# Mutating a nanobody against a VOC domain-containing protein

Target, a VOC domain-containing protein: MEKLIHSILAVFPTPNIEETAKYYNEVMGFRMVKYLDVKEPHICLYRDRVEIILTKANSEKIYTNRELYGYGEDSYFITDNQEALQNEFISKGAKIVRPLHITDYNNLEFVLEDIDGRWIAFGMKQK

Starting nanobody, numbered sequentially along the chain: QVQLVESGGGPVEAGGSLRLSCAASGRTDEIAFMAWFRQAPGKEREFLSVLFWNGKQLSIADSVKGRFTMSRDPAKITVYLQMNGLKPEDTAVYYCAAQLVNGNNPDSSRYGKLDWGQGTQVTVSS

The predicted pose of the binder on its target:
Amino acid sequence: MEKLIHSILAVFPTPNIEETAKYYNEVMGFRMVKYLDVKEPHICLYRDRVEIILTKANSEKIYTNRELYGYGEDSYFITDNQEALQNEFISKGAKIVRPLHITDYNNLEFVLEDIDGRWIAFGMKQK
Amino acid sequence: QVQLVESGGGPVEAGGSLRLSCAASGRTDEIAFMAWFRQAPGKEREFLSVLFWNGKQLSIADSVKGRFTMSRDPAKITVYLQMNGLKPEDTAVYYCAAQLVNGNNPDSSRYGKLDWGQGTQVTVSS
């Protein structure tokens, strides 16, 4: 069967796209490309095969899945280098809200909280 | 804020051992983890180890795994870095750091910044 969906990227609204981009660059090692002189200003973030688009929110507060629905992370990034990545993020000042652990559905993962309060998981199913 | 005081550094011969201590005071009931870093002259600060306080998860950097270990005093807010098989390239200022579980940061800095100790010098002679 022909593959018709090639990939997905995240669109993260934020109160301040430059401030959030700086956090993602300095703490999580994303490179940024700014599109500020356009109809809808935004910043694209890149690391490995991951792209995030930061857009201006119409709110000072980002409401998370935990706040609105009582559970869940706001994004899940796939990695099989979880320990090294956690240690890198710690060295850059990341807020680790759940240290590396094995979940009851057999993922090895950790969770950080970003500058806007999003819970972002990094992990993979154990084989 | 948490205040951190490192101790136990000093000169040591190659192959020797040292045990560093880091005592925490202040807002110690809010500590999420404590960590050890080092900075050699002319180099960037290097992550060595982290101990998460409530779950006791421990991670040690590959560069020192097998030679260094981290532990805590169960009765005090104190962490240790046991350093064995020391080499001249281990010469550095060693720093203790802590992150608080404070999710309600009132300032523009909303991500978890580390509180740092003053550092303790370790000098390994050949």

All structures and binding effects described here are computed predictions, not measurements.

## CDR3 and the aromatic side chains

The first mutant combines V101R, N105L and L114Y in CDR3, and it is a far better predicted binder than the starting nanobody. Binder L114 only grazes target I90, whereas Y114 lies against target I90, G93 and A94 and hydrogen-bonds to the backbone of I90 and A94. Binder R101 remains marginal and L105 finds no lasting partner. Nearby, binder Q99 trades its hydrogen bond to target A94 for contact with K95. The tyrosine, offering both a broad ring and a hydroxyl, is the likeliest source of the gain, though it is not tested alone. This mutant becomes the current lead.

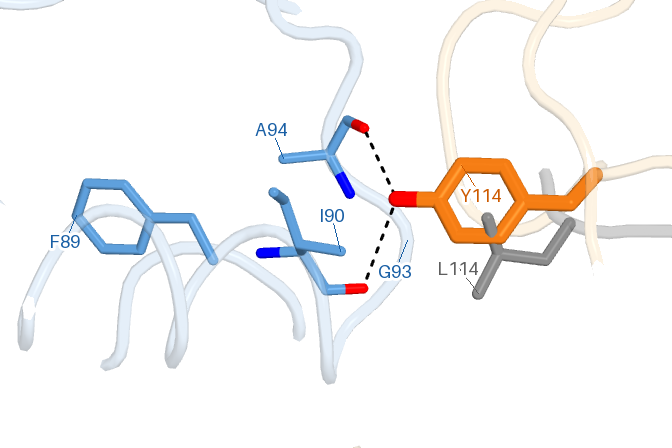
L114Y near target I90, G93 and A94, with the old side chain in gray, the new one in orange and target residues in blue. Throughout, dashed lines are the polar contacts of just the one model drawn; the text goes by what most predictions agree on, which may be fewer bonds.

With F52A in CDR2 and Y111S in CDR3, predicted affinity decreases sharply. In the current lead, binder F52 covers target Q86, I90, I96 and P99, and binder Y111 rests on the helix bearing target Y23 and V27. The mutant cannot be placed reliably on the target. Removing both rings probably costs too much nonpolar contact.

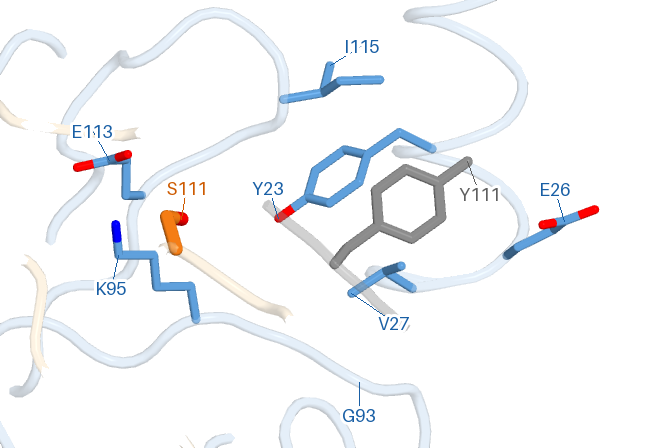
Y111S laid onto the earlier pose, near target Y23, E26 and V27.

The CDR3 pair P106K and R110Y scores above the current lead. Binder position 110 switches from target I115 to K95, where a ring can lie along the lysine's hydrocarbon stem without bringing a like charge. Unlike the proline, binder K106 comes just within reach of the acidic target residues E19 and D116, and binder Q99 regains its bond to the target A94 backbone. Either mutation could be responsible, and both are carried forward.

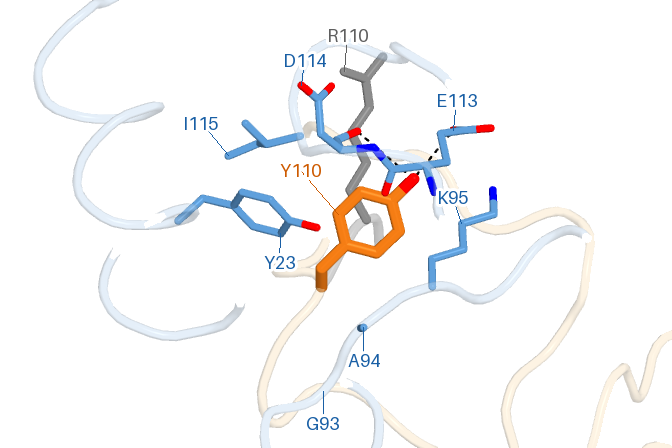
R110Y among target Y23, K95 and I115.

Q99N with Y110N, both in CDR3, is disfavored by the calculation. Binder Q99 hydrogen-bonds to the backbone of target A94 and I96 and leans on K95. Asparagine, one methylene shorter, loses those bonds and only skims K95. Binder N110 also gives up the tyrosine's contact with that lysine. Binder L105 picks up target I115, apparently too little to compensate.

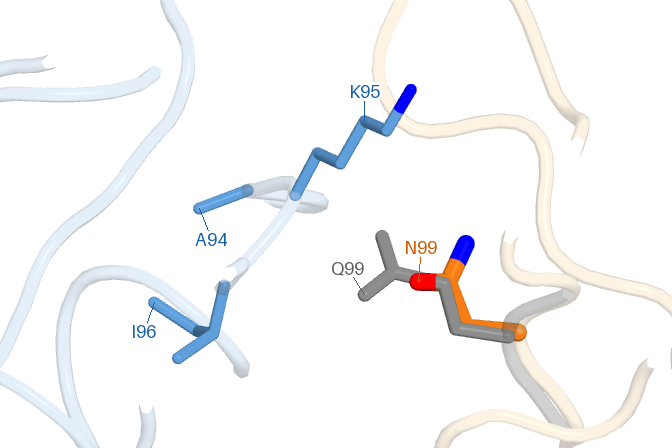
Q99N beside target A94, K95 and I96.

Q57G in CDR2, combined with K106N and Y111Q in CDR3, leaves predicted affinity about unchanged. Binder position 57 loses target P99 and L100, position 106 loses its faint acidic contacts, and Q99 drops its bond to target A94. Binder position 111 leaves target Y23, E26 and V27, and instead meets K92 and hydrogen-bonds to the S91 backbone. The lost contacts may be dispensable or offset by the new ones. The current lead stays.

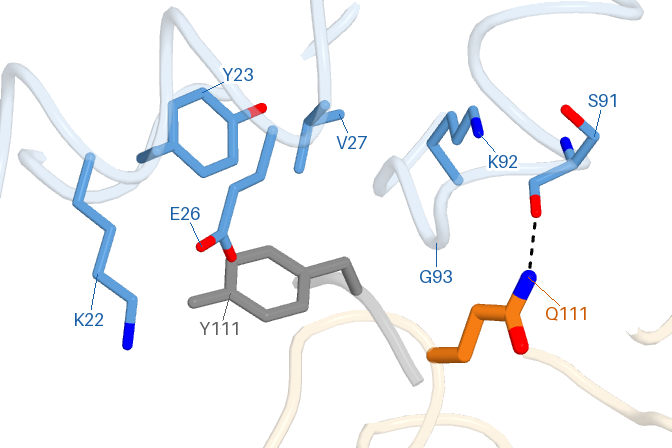
Y111Q with target Y23, E26, V27, S91 and K92.

The single CDR3 mutation G103N also scores level with the current lead. The glycine hardly reaches target K95, while N103 bonds to it through its own backbone. Binder L105 and K106 gain contact with target I115 and D116, respectively, but binder Y111 loses V27. The extra hydrogen bond brings no net predicted benefit, and the mutation is not kept.

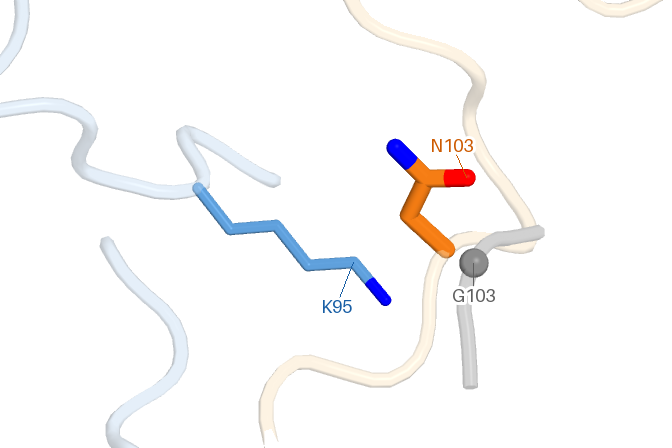
G103N next to target K95.

## CDR2 and the target helix from E83 to K92

For S59H in CDR2, the predicted effect is strongly negative. Binder S59 hydrogen-bonds to target E83 and N87, which sit one helical turn apart. Histidine keeps E83, exchanges N87 for Q86 and adds contact with target L100. Since this is the only mutation, the loss belongs to position 59. The small hydroxyl probably fits between E83 and N87 in a way that a bulky ring cannot.

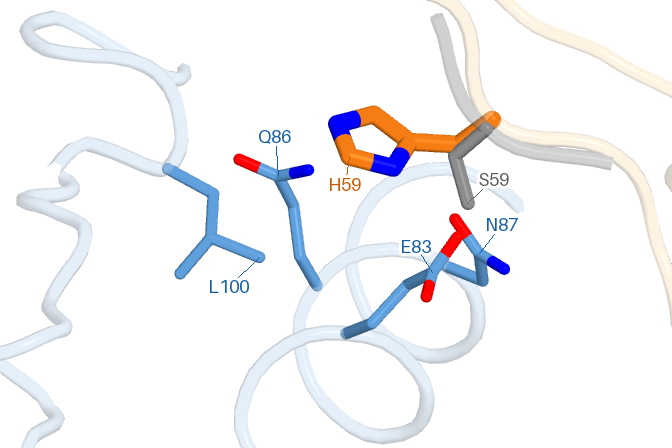
S59H with target E83, Q86, N87 and L100.

A mutant carrying F52L, Y111F and Y114V scores far below the current lead. No dependable binding arrangement emerges, so only the old contacts can guide interpretation. Leucine offers less surface than binder F52 to the patch around target I90. Binder F111 lacks the hydroxyl for bonding to target E26, and V114 has neither the ring nor the hydroxyl that engaged target I90 and A94. Simply keeping these positions hydrophobic appears insufficient.

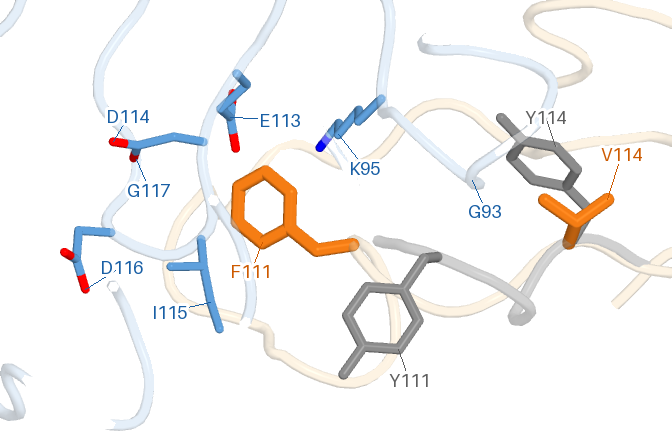
Y111F and Y114V laid onto the earlier pose, with target G93, K95 and I115 among the residues shown.

F52G, Y110N and G112Y together are heavily disfavored by the calculation, which again finds no convincing complex. The mutant strips away binder F52's side chain, removes the ring lying on target K95, and adds bulk where binder G112 brushes target G93. Loss of F52 is shared with the other mutants that lack a reliable pose, making it a suspect, but it never changes alone.

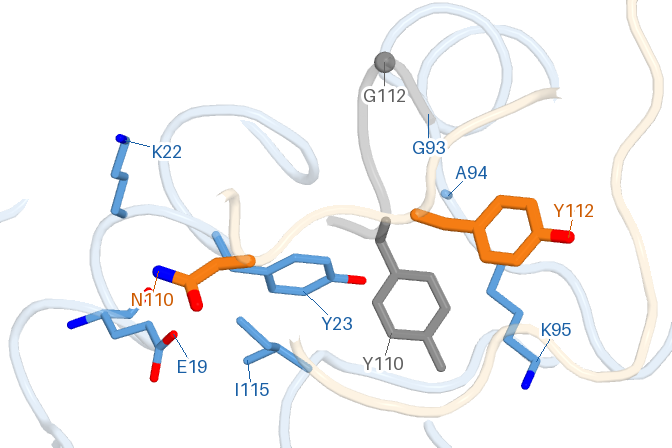
Y110N and G112Y laid onto the earlier pose, near target Y23, G93 and K95.

Combining V50R and S59G in CDR2 with Y110T in CDR3 gives a much poorer predicted binder, with its placement left uncertain. Binder V50 sits against target I90, an unpromising spot for a long, charged arginine. Glycine at binder position 59 cannot make the serine's side-chain bonds to target E83 and N87, and threonine at 110 has less reach toward target K95. Any of these could contribute.

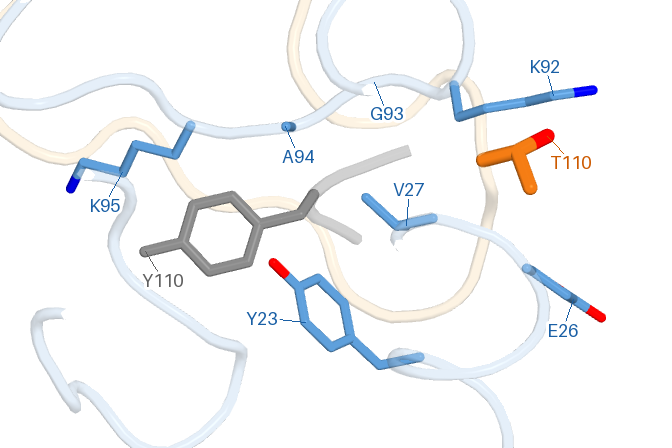
Y110T laid onto the earlier pose, near target Y23, V27 and K95.

## Around the target loop from G93 to I96

Predicted affinity increases with G103A in CDR3. Where the glycine makes only glancing contact, binder A103 forms a backbone hydrogen bond to target K95, and binder L105 settles against target K95, D114 and I115. Asparagine made the same kind of bond without benefit, so that bond alone cannot explain the result. Alanine may restrain the flexible loop without the cost of accommodating a larger polar group. This mutant is now the current lead.

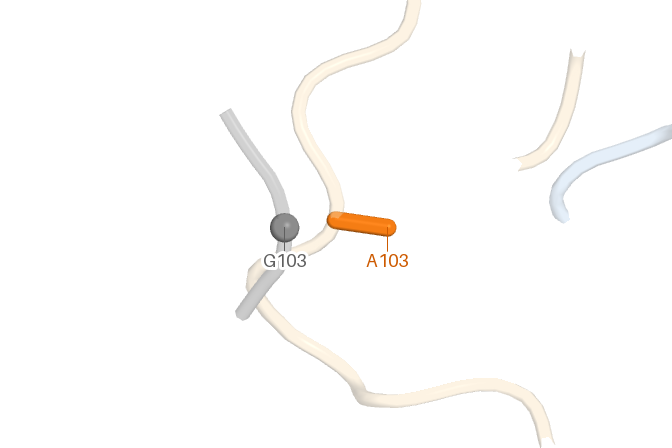
G103A, with no target residue close enough to be drawn.

F33Y in CDR1 with K113N in CDR3 has a negative predicted effect. Binder F33 touches target I90 and I96, while Y33 keeps I96, loses I90 and hydrogen-bonds to the A94 backbone. Binder N113 adds a bond to the target G93 backbone, where the lysine had no regular partner. Meanwhile, binder Y114 loses its packing against target I90 and its bond to A94. The new hydroxyl may be competing with Y114 for that backbone site.

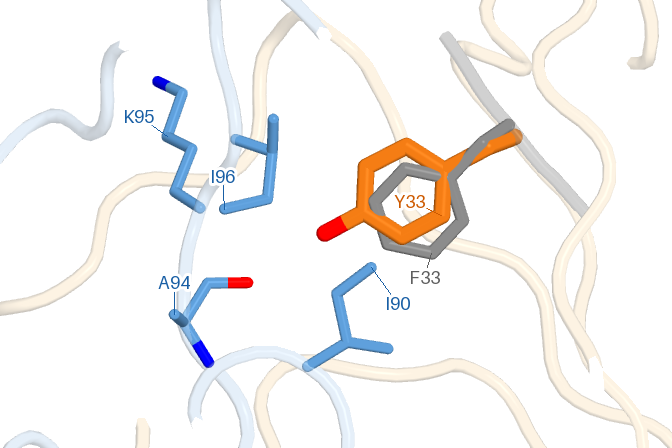
F33Y beside target I90, A94 and I96.

The mutant with F52W and L58F in CDR2 and L105M in CDR3 scores below the current lead. Binder W52 reaches the same target residues as the phenylalanine, and position 58 still only grazes target E83. Binder M105 retains target K95 and I115 but loses D114. A poorer fit of the larger ring or the more flexible methionine is possible, but the contacts do not settle the cause.

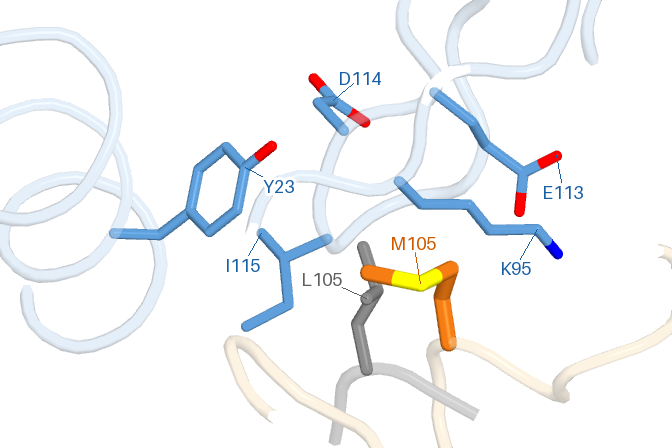
L105M near target K95, D114 and I115.

With Q99M and K113N in CDR3, predicted affinity decreases steeply. Methionine cannot reproduce binder Q99's hydrogen bonds to the backbone of target A94 and I96, and it keeps no stable contact. Binder position 113 is unengaged before and after. The whole nanobody shifts, losing R101's backbone bond to target K95, along with K106's contact with target I115 and salt bridge to D116. Together with the Q99N mutant, this suggests that position 99 needs both length and a polar tip.

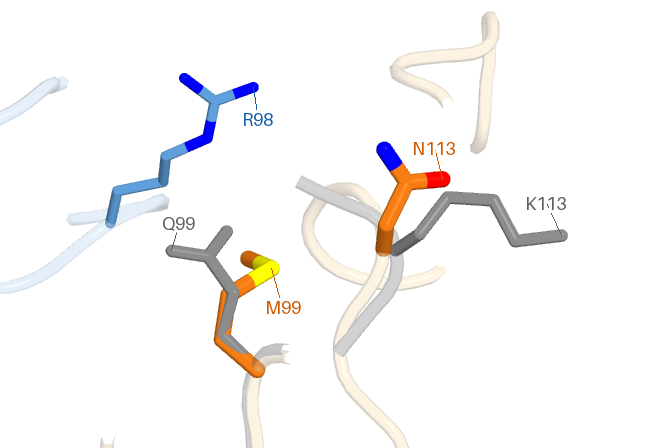
Q99M and K113N, with the old binder laid onto the new pose and target R98 shown.

Y111L with K113N, both in CDR3, is favored by the calculation. Binder Y111 contacts target Y23, E26, V27 and I115, whereas L111 lies against K92 and G93. Binder Y110 now takes up target Y23 and E26 and hydrogen-bonds to the Y23 backbone, although binder K106 loses its salt bridge. Leucine plausibly frees the helix surface for the neighboring tyrosine. Binder N113 has no persistent contact, and its presence here makes F33Y and Q99M the likelier causes of the earlier losses. Both mutations join the current lead.

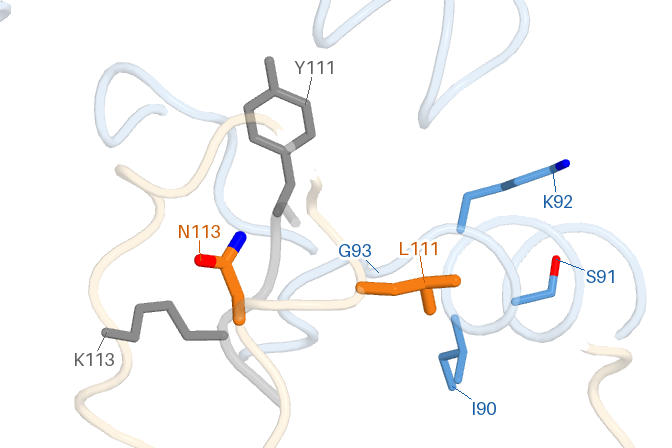
Y111L and K113N, with the old binder laid onto the new pose, near target S91, K92 and G93.

## The edge of CDR2

L58K makes no appreciable difference to predicted affinity. Leucine and lysine at this binder position both only skirt target E83. An opposite charge nearby evidently adds little without a close pairing, and the mutation is not kept.

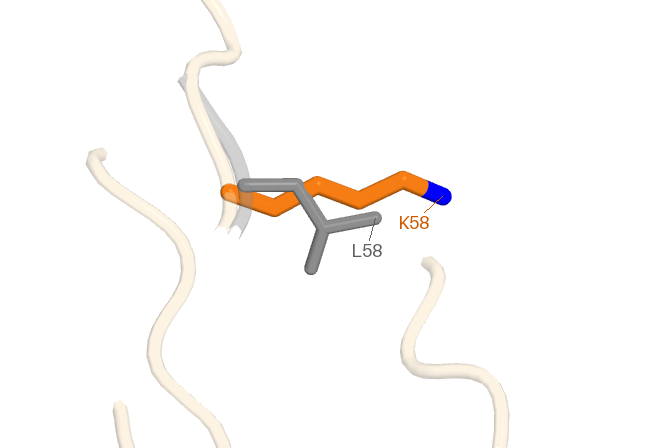
L58K, with no target residue near enough to be shown.

## The whole interface

The best design overall carries V101R, G103A, N105L, P106K, R110Y, Y111L, K113N and L114Y, all in CDR3. It is a far better predicted binder than the start, and its interface is modelled with confidence.

Final nanobody: QVQLVESGGGPVEAGGSLRLSCAASGRTDEIAFMAWFRQAPGKEREFLSVLFWNGKQLSIADSVKGRFTMSRDPAKITVYLQMNGLKPEDTAVYYCAAQLRNANLKDSSYLGNYDWGQGTQVTVSS

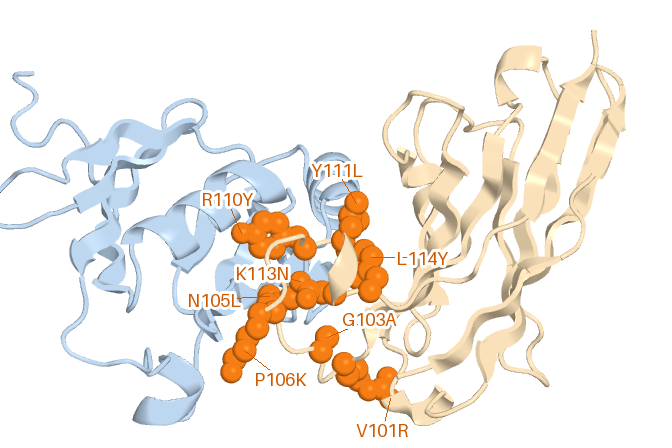
The final complex, with the target in pale blue, the binder in pale orange and the side chains that differ from the start as orange spheres.

The predictions favor a nonpolar cover over target I90 and its neighbors, supplied by binder F33, F47, V50 and F52, with F37 against target S91. Polar anchors flank it: a small hydroxyl at binder 59 for target E83 and N87, a glutamine at binder 99 for the target backbone around I96, and a tyrosine at binder 114 for the backbone of target I90 and A94.

Along CDR3, they favor a small alanine at 103 bonding through its backbone to target K95, and leucine at 105 against target K95, D114 and I115. Binder Y110 paired with L111 lets the ring cover target Y23, E26 and V27 while the leucine meets K92 and G93. Binder position 58 appears tolerant.

The calculations disfavor histidine at binder 59. On the less direct evidence of combined mutations, they also argue against replacing F52, shortening Q99 or making it nonpolar, shrinking Y110 or Y114, placing a charge at 50, and adding a hydroxyl at 33.